Nanobody recognition of an HTH merR-type domain-containing protein from Microbacteriaceae

Target sequence: MRIGEVSRRSGVSARSLRYYEQLGLISSERESNGYRRYDDVAVERAIVIQLLFGMDFPREIVTSVLACTGDAPAEAHDALAEQLTRVREDLSARIATLTATRRSIDEFLAERAA

Starting nanobody, numbered sequentially along the chain: QVQLQESGGGLVQAGGSLRLSCAASGTIVSINTTGWYRQAPGKEREFVATISRSGSTNYADSVKGRFTISRDNAKNTVYLQMNSLKPEDTAVYYCAVSRLSKKSFFGYTRYWGQGTQVTVSS

Modelled complex:
Amino acid sequence: MRIGEVSRRSGVSARSLRYYEQLGLISSERESNGYRRYDDVAVERAIVIQLLFGMDFPREIVTSVLACTGDAPAEAHDALAEQLTRVREDLSARIATLTATRRSIDEFLAERAA
Amino acid sequence: QVQLQESGGGLVQAGGSLRLSCAASGTIVSINTTGWYRQAPGKEREFVATISRSGSTNYADSVKGRFTISRDNAKNTVYLQMNSLKPEDTAVYYCAVSRLSKKSFFGYTRYWGQGTQVTVSS
């Protein structure tokens, strides 16, 4: 199917689809007329990629997730698990910082109400 | 159970404007990708606009510059502002929420609203 049909079916803009292809996350083949052709899995793959980017995952994680689809070897799953562990640690540190800030604000507001 | 309710559709003259609203149950707008799709009679449903959890927006080429998607997380509501409307924008407009599968990052689930009719007369 052509990029316009992939876009209409997936809900992913043509600009984003070209970006995903540039990153190697989806693939196309050239037809004899020079147009790009995408296979049937491109629609579902594009939707998953968009959702992963929507979670603010870095490009590295999105690539690793897609490498683990299908019959990927155990090494790919182990690599993804390690990457996700690092992301979880970063998120936990950010949550702790934000929680401490919110607590300081709560204490200030409570003192004013007292 | 995800429930979505669209509103704001109607009849409008070409060149006019409409604002669609999609009210969702719970806090699902702020933590998922929400979008608008449309289906004209005899045609397949097509993508119009999406807004991600992070606030990144995407638009179909046919509506870029005329339509704006936005959200209000406190009201768990997503909006589609449609300006410079054309007869070819006539369709049933559907709100949809998409999320990754709870058990993996390899799949997704999409939930649909009932749709709201937009009719643009020449």
């Amino acid at each position: 199917m052509r990029i316009g049909e992939v876009s209409r079916r997936s809900g992913v803009s043509a600009r984003s689809l070209r970006y995903y292809e540039q990153l190697g996350l989806i693939s196309s083949e050239r037809e004899s007329n020079g147009y790009r052709r995408y296979d049937d899995v491109a629609v579902e793959r594009a939707i998953v990629i968009q959702l992963l980017f929507g979670m603010d995952f870095p490009r590295e994680i999105v690539t690793s997730v897609l490498a683990c689809t299908g019959d990927a070897p155990a090494e790919a799953h182990d690599a993804l698990a390690e990457q996700l562990t690092r992301v979880r640690e970063d998120l936990s540190a950010r949550i702790a910082t934000l929680t401490a800030t919110r607590r300081s604000i709560d204490e200030f507001l409570a003192e004013r109400a007292a | 159970q995800v429930q979505l309710q669209e509103s704001g559709g109607g009849l409008v003259q070409a060149g006019g404007s409409l604002r669609l609203s999609c009210a969702a149950s719970g806090t699902i707008v702020s933590i998922n990708t929400t979008g608008w799709y449309r289906q004209a009679p005899g045609k397949e449903r097509e993508f119009v606009a999406t807004i991600s959890r992070s606030g990144s927006t995407n638009y179909a080429d046919s509506v870029k510059g005329r339509f704006t998607i936005s959200r209000d997380n406190a009201k768990n509501t997503v909006y589609l502002q449609m300006n410079s409307l054309k007869p070819e924008d006539t369709a049933v407009y559907y709100c949809a929420v998409s999320r990754l599968s709870k058990k993996s990052f390899f799949g997704y689930t999409r939930y649909w609203g009932q749709g709201t009719q937009v009719t643009v007369s020449s």

All structures and binding effects described here are computed rather than measured.

Mutant 1. Relative to the starting nanobody, N58D/S98T is predicted to bind far better. In CDR2, N58 hydrogen-bonds to target S13. D58 keeps that bond, packs against S13, and adds bonds to the S13 backbone and to target S16. A carboxylate plausibly suits this cluster of hydrogen-bond donors at the start of a helix. In CDR3, T98 rests on target L51 as serine does, but with an extra methyl group. The gain belongs to the pair and comes despite binder K64 now lying near the similarly charged target R15. This mutant becomes the parent.

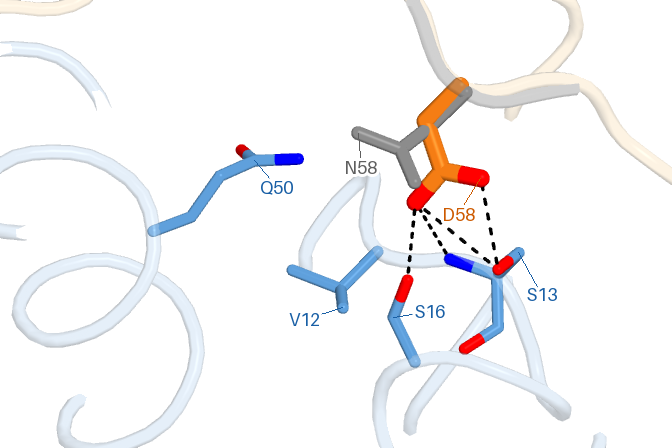
N58D beside target V12, S13, S16 and Q50, with the old side chain gray, the new one orange and target residues blue. The close-ups each come from a single predicted structure, whose polar contacts are dashed; the description keeps to bonds found in a majority of the models.

Mutant 2. Predicted engagement of the target intensifies with T33N/F106L. In CDR1, T33 only grazes target Q50 and L51, whereas N33 settles against L51. In CDR3, F106 lies across target V65, C68, T69 and H77, while the smaller L106 sits on V65 and L66, a nonpolar pair suited to an aliphatic side chain. Binder S54 also comes to rest on target G54. Either mutation could be responsible, and both are carried forward.

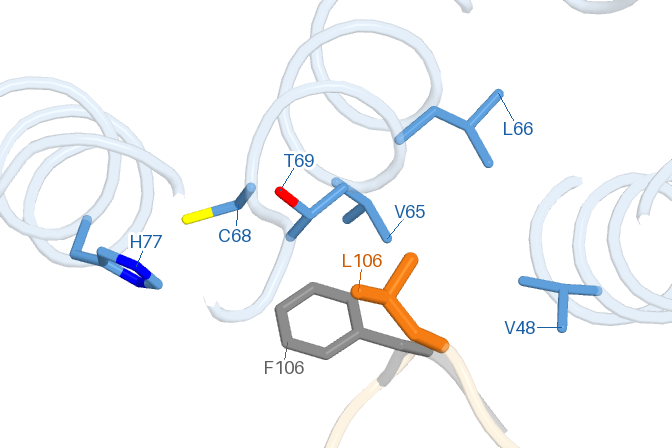
F106L with target V48, V65, L66, C68, T69 and H77.

Mutant 3. The model indicates that S52P/R110D greatly weakens the interface. No reliable binding pose emerges, so only the parent's contacts offer clues. S52 in CDR2 hardly meets target G54, but R110 in CDR3 hydrogen-bonds to the backbone of target R9 and S10. Aspartate is shorter and cannot donate such bonds, while proline may distort CDR2. The parent is kept.

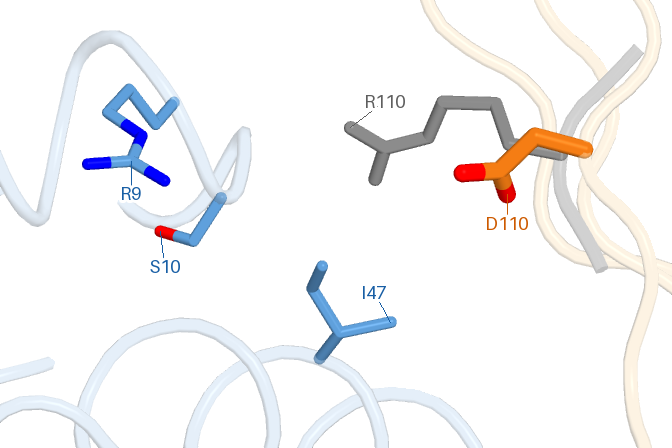
R110D, laid onto the parent's pose, near target R9, S10 and I47.

Mutant 4. S52T/L100T, placed in the parent, shifts predicted binding favorably. T52 packs against target Q50, replacing the marginal contact of serine with target G54. In CDR3, T100 keeps leucine's contact with target L51, so a large side chain seems unnecessary there. Binder F105 also gains a contact with target M55. The added packing may explain the improvement, and both threonines join the parent.

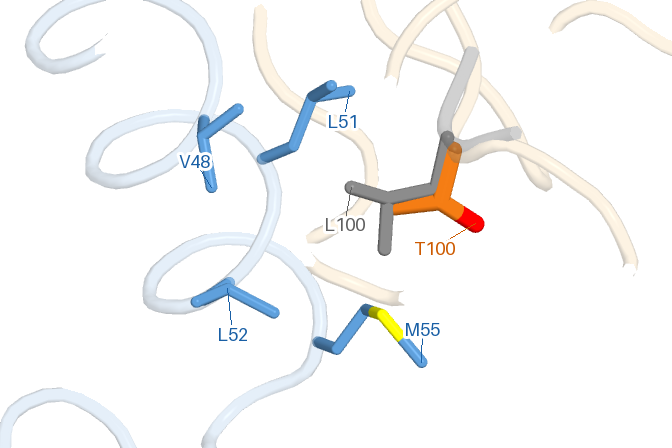
L100T with target V48, L51, L52 and M55.

Mutant 5. In D58Y/L106A, modelled recognition of the target is much poorer. Y58 merely brushes target S13, S16 and Q50, forming none of aspartate's hydrogen bonds. Alanine gives up leucine's packing on target V65, L66 and T69 and scarcely reaches the surface. Binder F47 also loses its contact with target V12. A polar and a nonpolar anchor appear to loosen together, and neither mutation is retained.

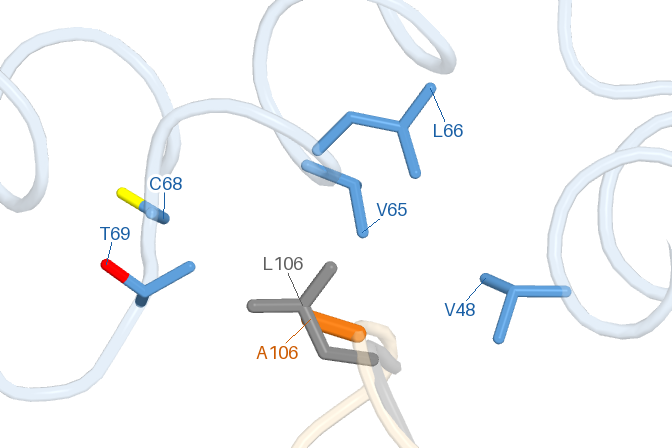
L106A with target V48, V65, L66, C68 and T69.

Mutant 6. With T52V/R110P, the computed interaction is severely weakened, and the nanobody finds no convincing pose. Valine resembles threonine in shape and might be expected to preserve the packing on target Q50, although it lacks the hydroxyl. Proline cannot supply arginine's hydrogen bond to the target S10 backbone and also constrains CDR3. It is the likelier cause, but the two effects are not separated. The parent stands.

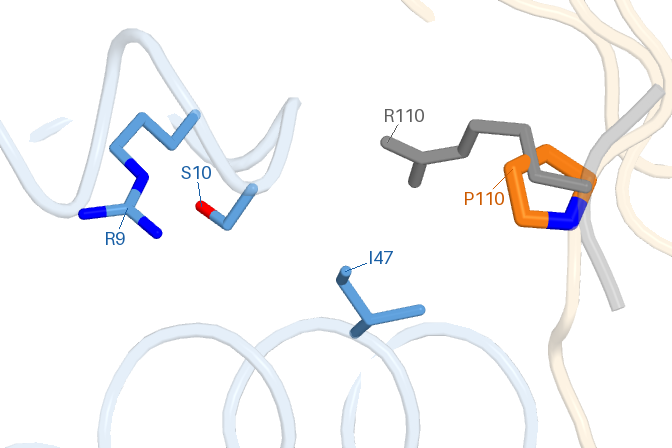
R110P, laid onto the parent's pose, near target R9, S10 and I47.

Mutant 7. Relative to the parent, Y59H/L106E is predicted to bind worse. Position 59 in CDR2 only skims target S13 with either ring. The clearer change is at 106, where leucine's packing gives way to glancing contacts with target V48, V65, C68, T69 and G70. This largely nonpolar patch probably offers a carboxylate little in return for shedding water. Both mutations are dropped.

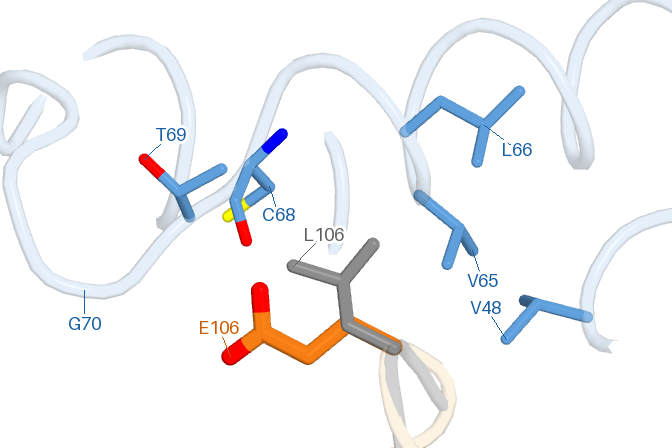
L106E with target V48, V65, L66, C68, T69 and G70.

Mutant 8. Predicted engagement wanes sharply with G107D/R110D, which yields no dependable pose. G107 in CDR3 lies at the fringe of target V48, where aspartate would introduce bulk and charge while reducing loop flexibility. R110D again removes the donor to the target S10 backbone. Its recurrence with a different partner mutation strengthens the suspicion that the arginine matters. The parent is unchanged.

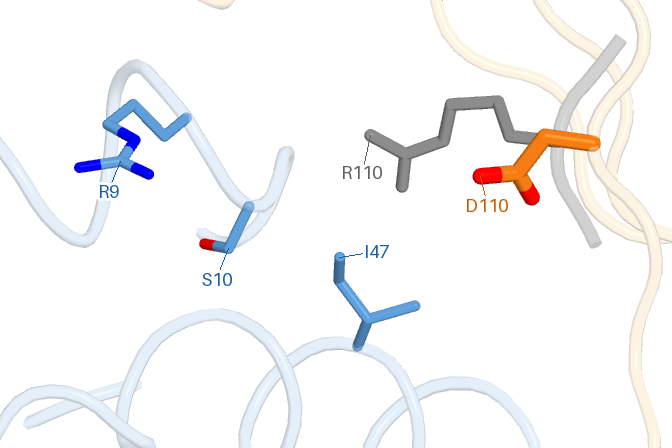
R110D, superimposed on the parent's pose, with target R9, S10 and I47.

Mutant 9. The model indicates that D58N/L106F, which restores two starting residues, greatly weakens the interface. N58 still bonds to target S13 and its backbone but loses S16. F106 contacts target V65, C68, T69 and L80, abandoning L66. Binder F47 also slips off target V12 and S13. The result agrees with mutants 1 and 2, and suggests that a larger hydrophobic group need not fit better. D58 and L106 stay.

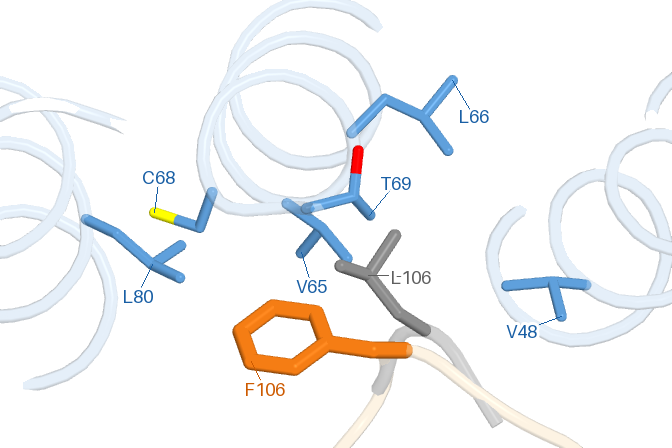
L106F with target V48, V65, L66, C68, T69 and L80.

Mutant 10. T98Q/L106V leaves predicted binding about where it was. Q98 exchanges threonine's packing on target L51 for light contacts with S10, I47, Q50 and L51. V106 loses target L66 but holds V65 and T69, and binder R110 gains a bond to the target R9 backbone. That bond may offset the lost packing, or both positions may tolerate these changes. With no clear gain, the parent is kept.

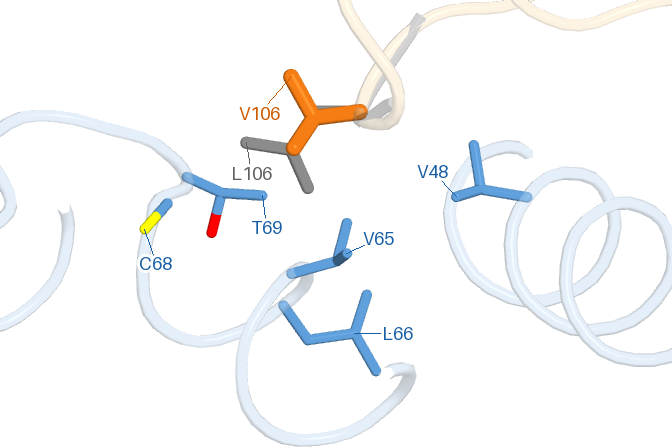
L106V with target V48, V65, L66, C68 and T69.

Mutant 11. In R53S/R110T, modelled recognition is far poorer, and no trustworthy pose is found. R53 in CDR2 has only slight contact with target G54 and M55, so it has little visible to lose. Threonine at 110 can donate a hydrogen bond but is probably too short to reach the target S10 backbone. Removing two positive charges may also contribute. Both arginines remain in the parent.

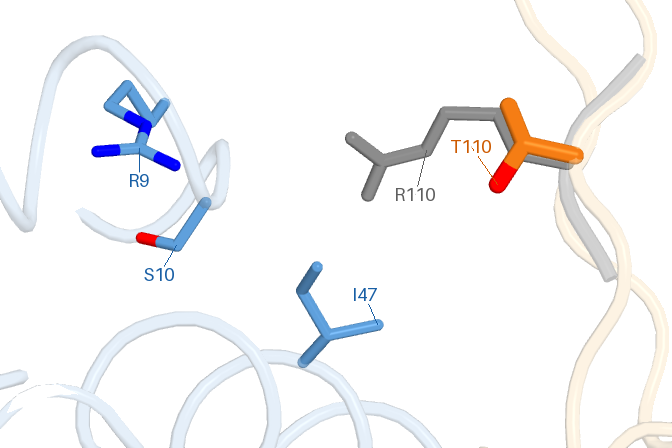
R110T, laid onto the parent's pose, near target R9, S10 and I47.

Mutant 12. With N33F/Y108G, the computed interaction is greatly weakened, leaving the pose uncertain. In the parent, Y108 in CDR3 lies against target E44 and I47, and N33 against target L51. Glycine removes the whole aromatic surface and may loosen the loop, while phenylalanine may crowd the space beside L51. Either could account for the loss, and neither is adopted.

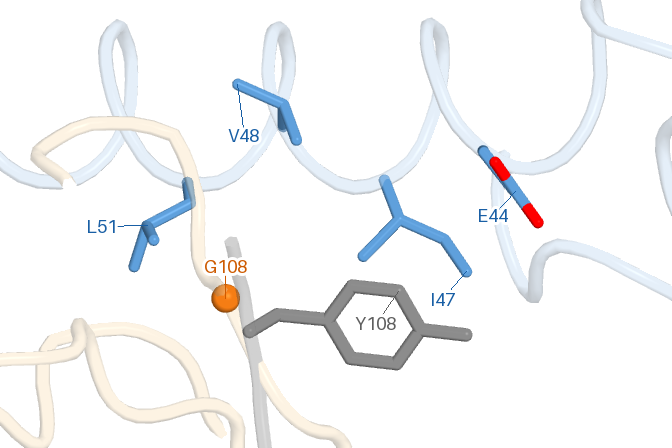
Y108G with target E44, I47, V48 and L51.

Mutant 13. Relative to the parent, T50H/F105W is predicted to bind far worse. F105 nestles among target L52, M55, F57, V65 and L84. Tryptophan keeps only L84, moving to C68, L80 and A81 and hydrogen-bonding to H77, which suggests that it is too large for the original pocket. In CDR2, H50 trades threonine's bond to the target G11 backbone for one to target Q50. Binder F47 loses its backbone bond and packing with target R8, and binder T52 shifts from Q50 to G54. New bonds, including one from Y108 to target E44, apparently cannot compensate, and the parent stands.

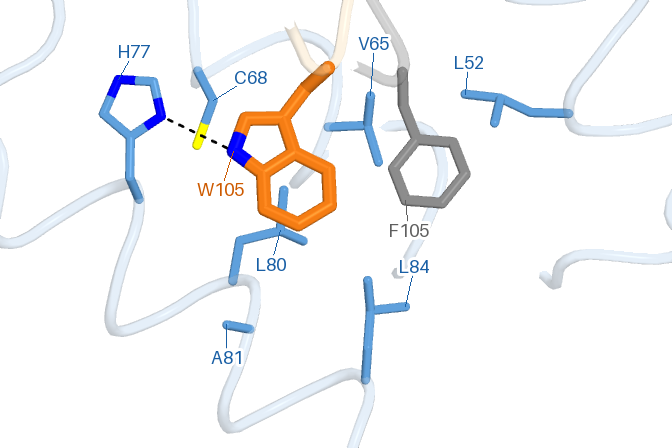
F105W with target L52, V65, C68, H77, L80, A81 and L84.

Mutant 14. Predicted engagement falls steeply with N33T/T98S, another return to starting residues. N33 and T98 both pack against target L51, which their replacements only graze. Binder S54 also loses its packing on target G54. New contacts from binder T50 to target G11 and Q50, and from binder T52 to G54, do not rescue the mutant. Loosening two contacts on the same leucine is a plausible cause. N33 and T98 are retained.

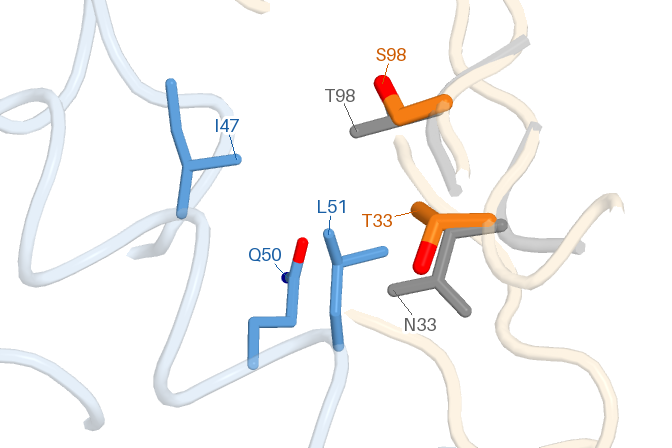
N33T/T98S with target I47, Q50 and L51.

Mutant 15. The model indicates that T50V/T100S weakens the interface. Valine lacks the hydroxyl with which binder T50 bonds to the target G11 backbone, and it hardly touches G11 or Q50. Serine lacks the methyl of T100 and makes only faint contact with target L51 and M55. Each threonine thus seems to serve through a different group. Although Y108 gains a bond to target E44, the mutant is set aside.

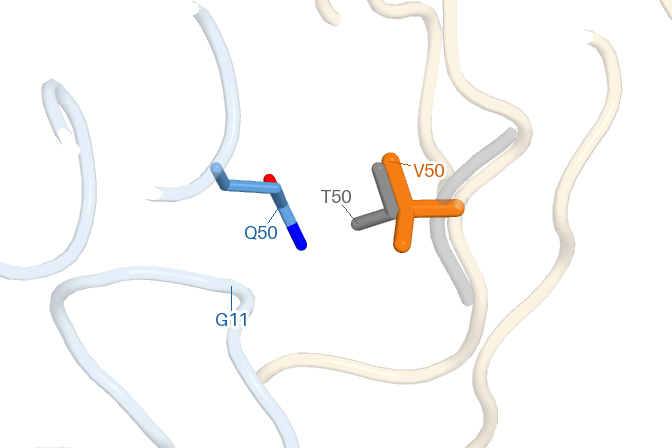
V50 in place of T50, beside target G11 and Q50.

Mutant 16. T50S/D58P shifts predicted binding strongly for the worse, with no credible pose. Serine retains a hydroxyl that could in principle bond to target G11. Proline, however, cannot reproduce the bonds from D58 to target S13 and S16 and may deform the strand, making it the more probable cause. The parent is kept.

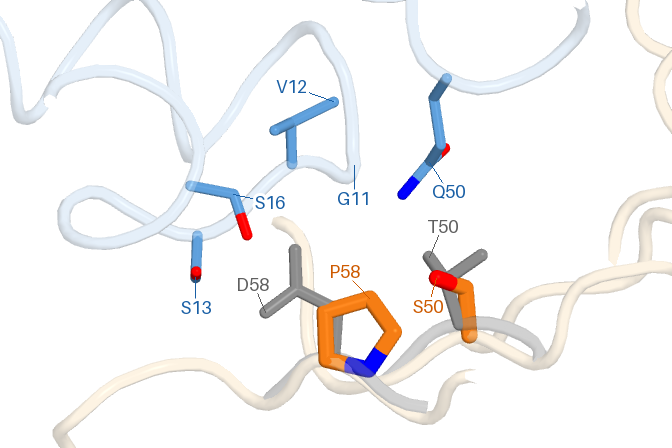
T50S/D58P, laid onto the parent's pose, with target G11, V12, S13, S16 and Q50.

The best design overall is mutant 4, which carries T33N/S52T/N58D/S98T/L100T/F106L. It is predicted to bind far better than the starting nanobody, with moderate confidence in the modelled interface.

Final sequence: QVQLQESGGGLVQAGGSLRLSCAASGTIVSINNTGWYRQAPGKEREFVATITRSGSTDYADSVKGRFTISRDNAKNTVYLQMNSLKPEDTAVYYCAVTRTSKKSFLGYTRYWGQGTQVTVSS

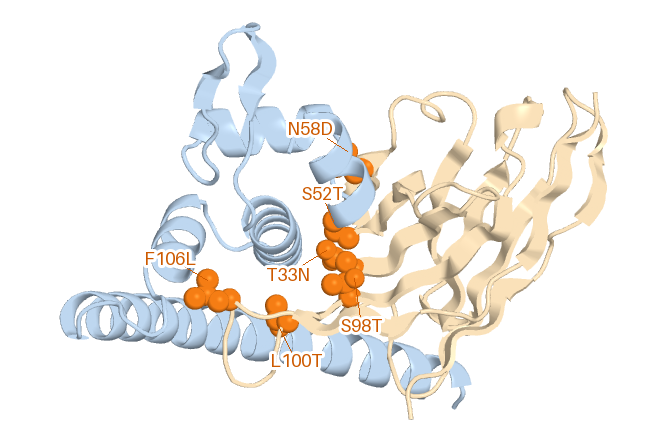
The final complex, with the target pale blue, the binder pale orange and side chains that differ from the start as orange spheres.

The predictions favor a binder that combines precise hydrogen bonding around target R8 to S16 with well-fitted nonpolar packing. On the polar side, they favor aspartate at binder 58 for target S13 and S16, threonine at 50 for the G11 backbone, and arginine at 110 for the S10 backbone. Framework F47 supports these by bonding to the R8 backbone and covering R8, G11, V12 and S13.

Target L51 is best served by compact residues, N33, T98 and T100, with binder T52 against neighboring Q50. The pocket around target L52, M55 and F57 suits phenylalanine at 105, the V65 patch suits leucine or perhaps valine at 106, and target E44 and I47 suit tyrosine at 108.

The predictions argue against replacing D58 or R110, placing proline at interface positions, enlarging F105, removing the ring at 108, loosening the packing on L51, or making 106 tiny, charged or aromatic. Because every mutant changes two residues, these preferences for single positions remain inferences.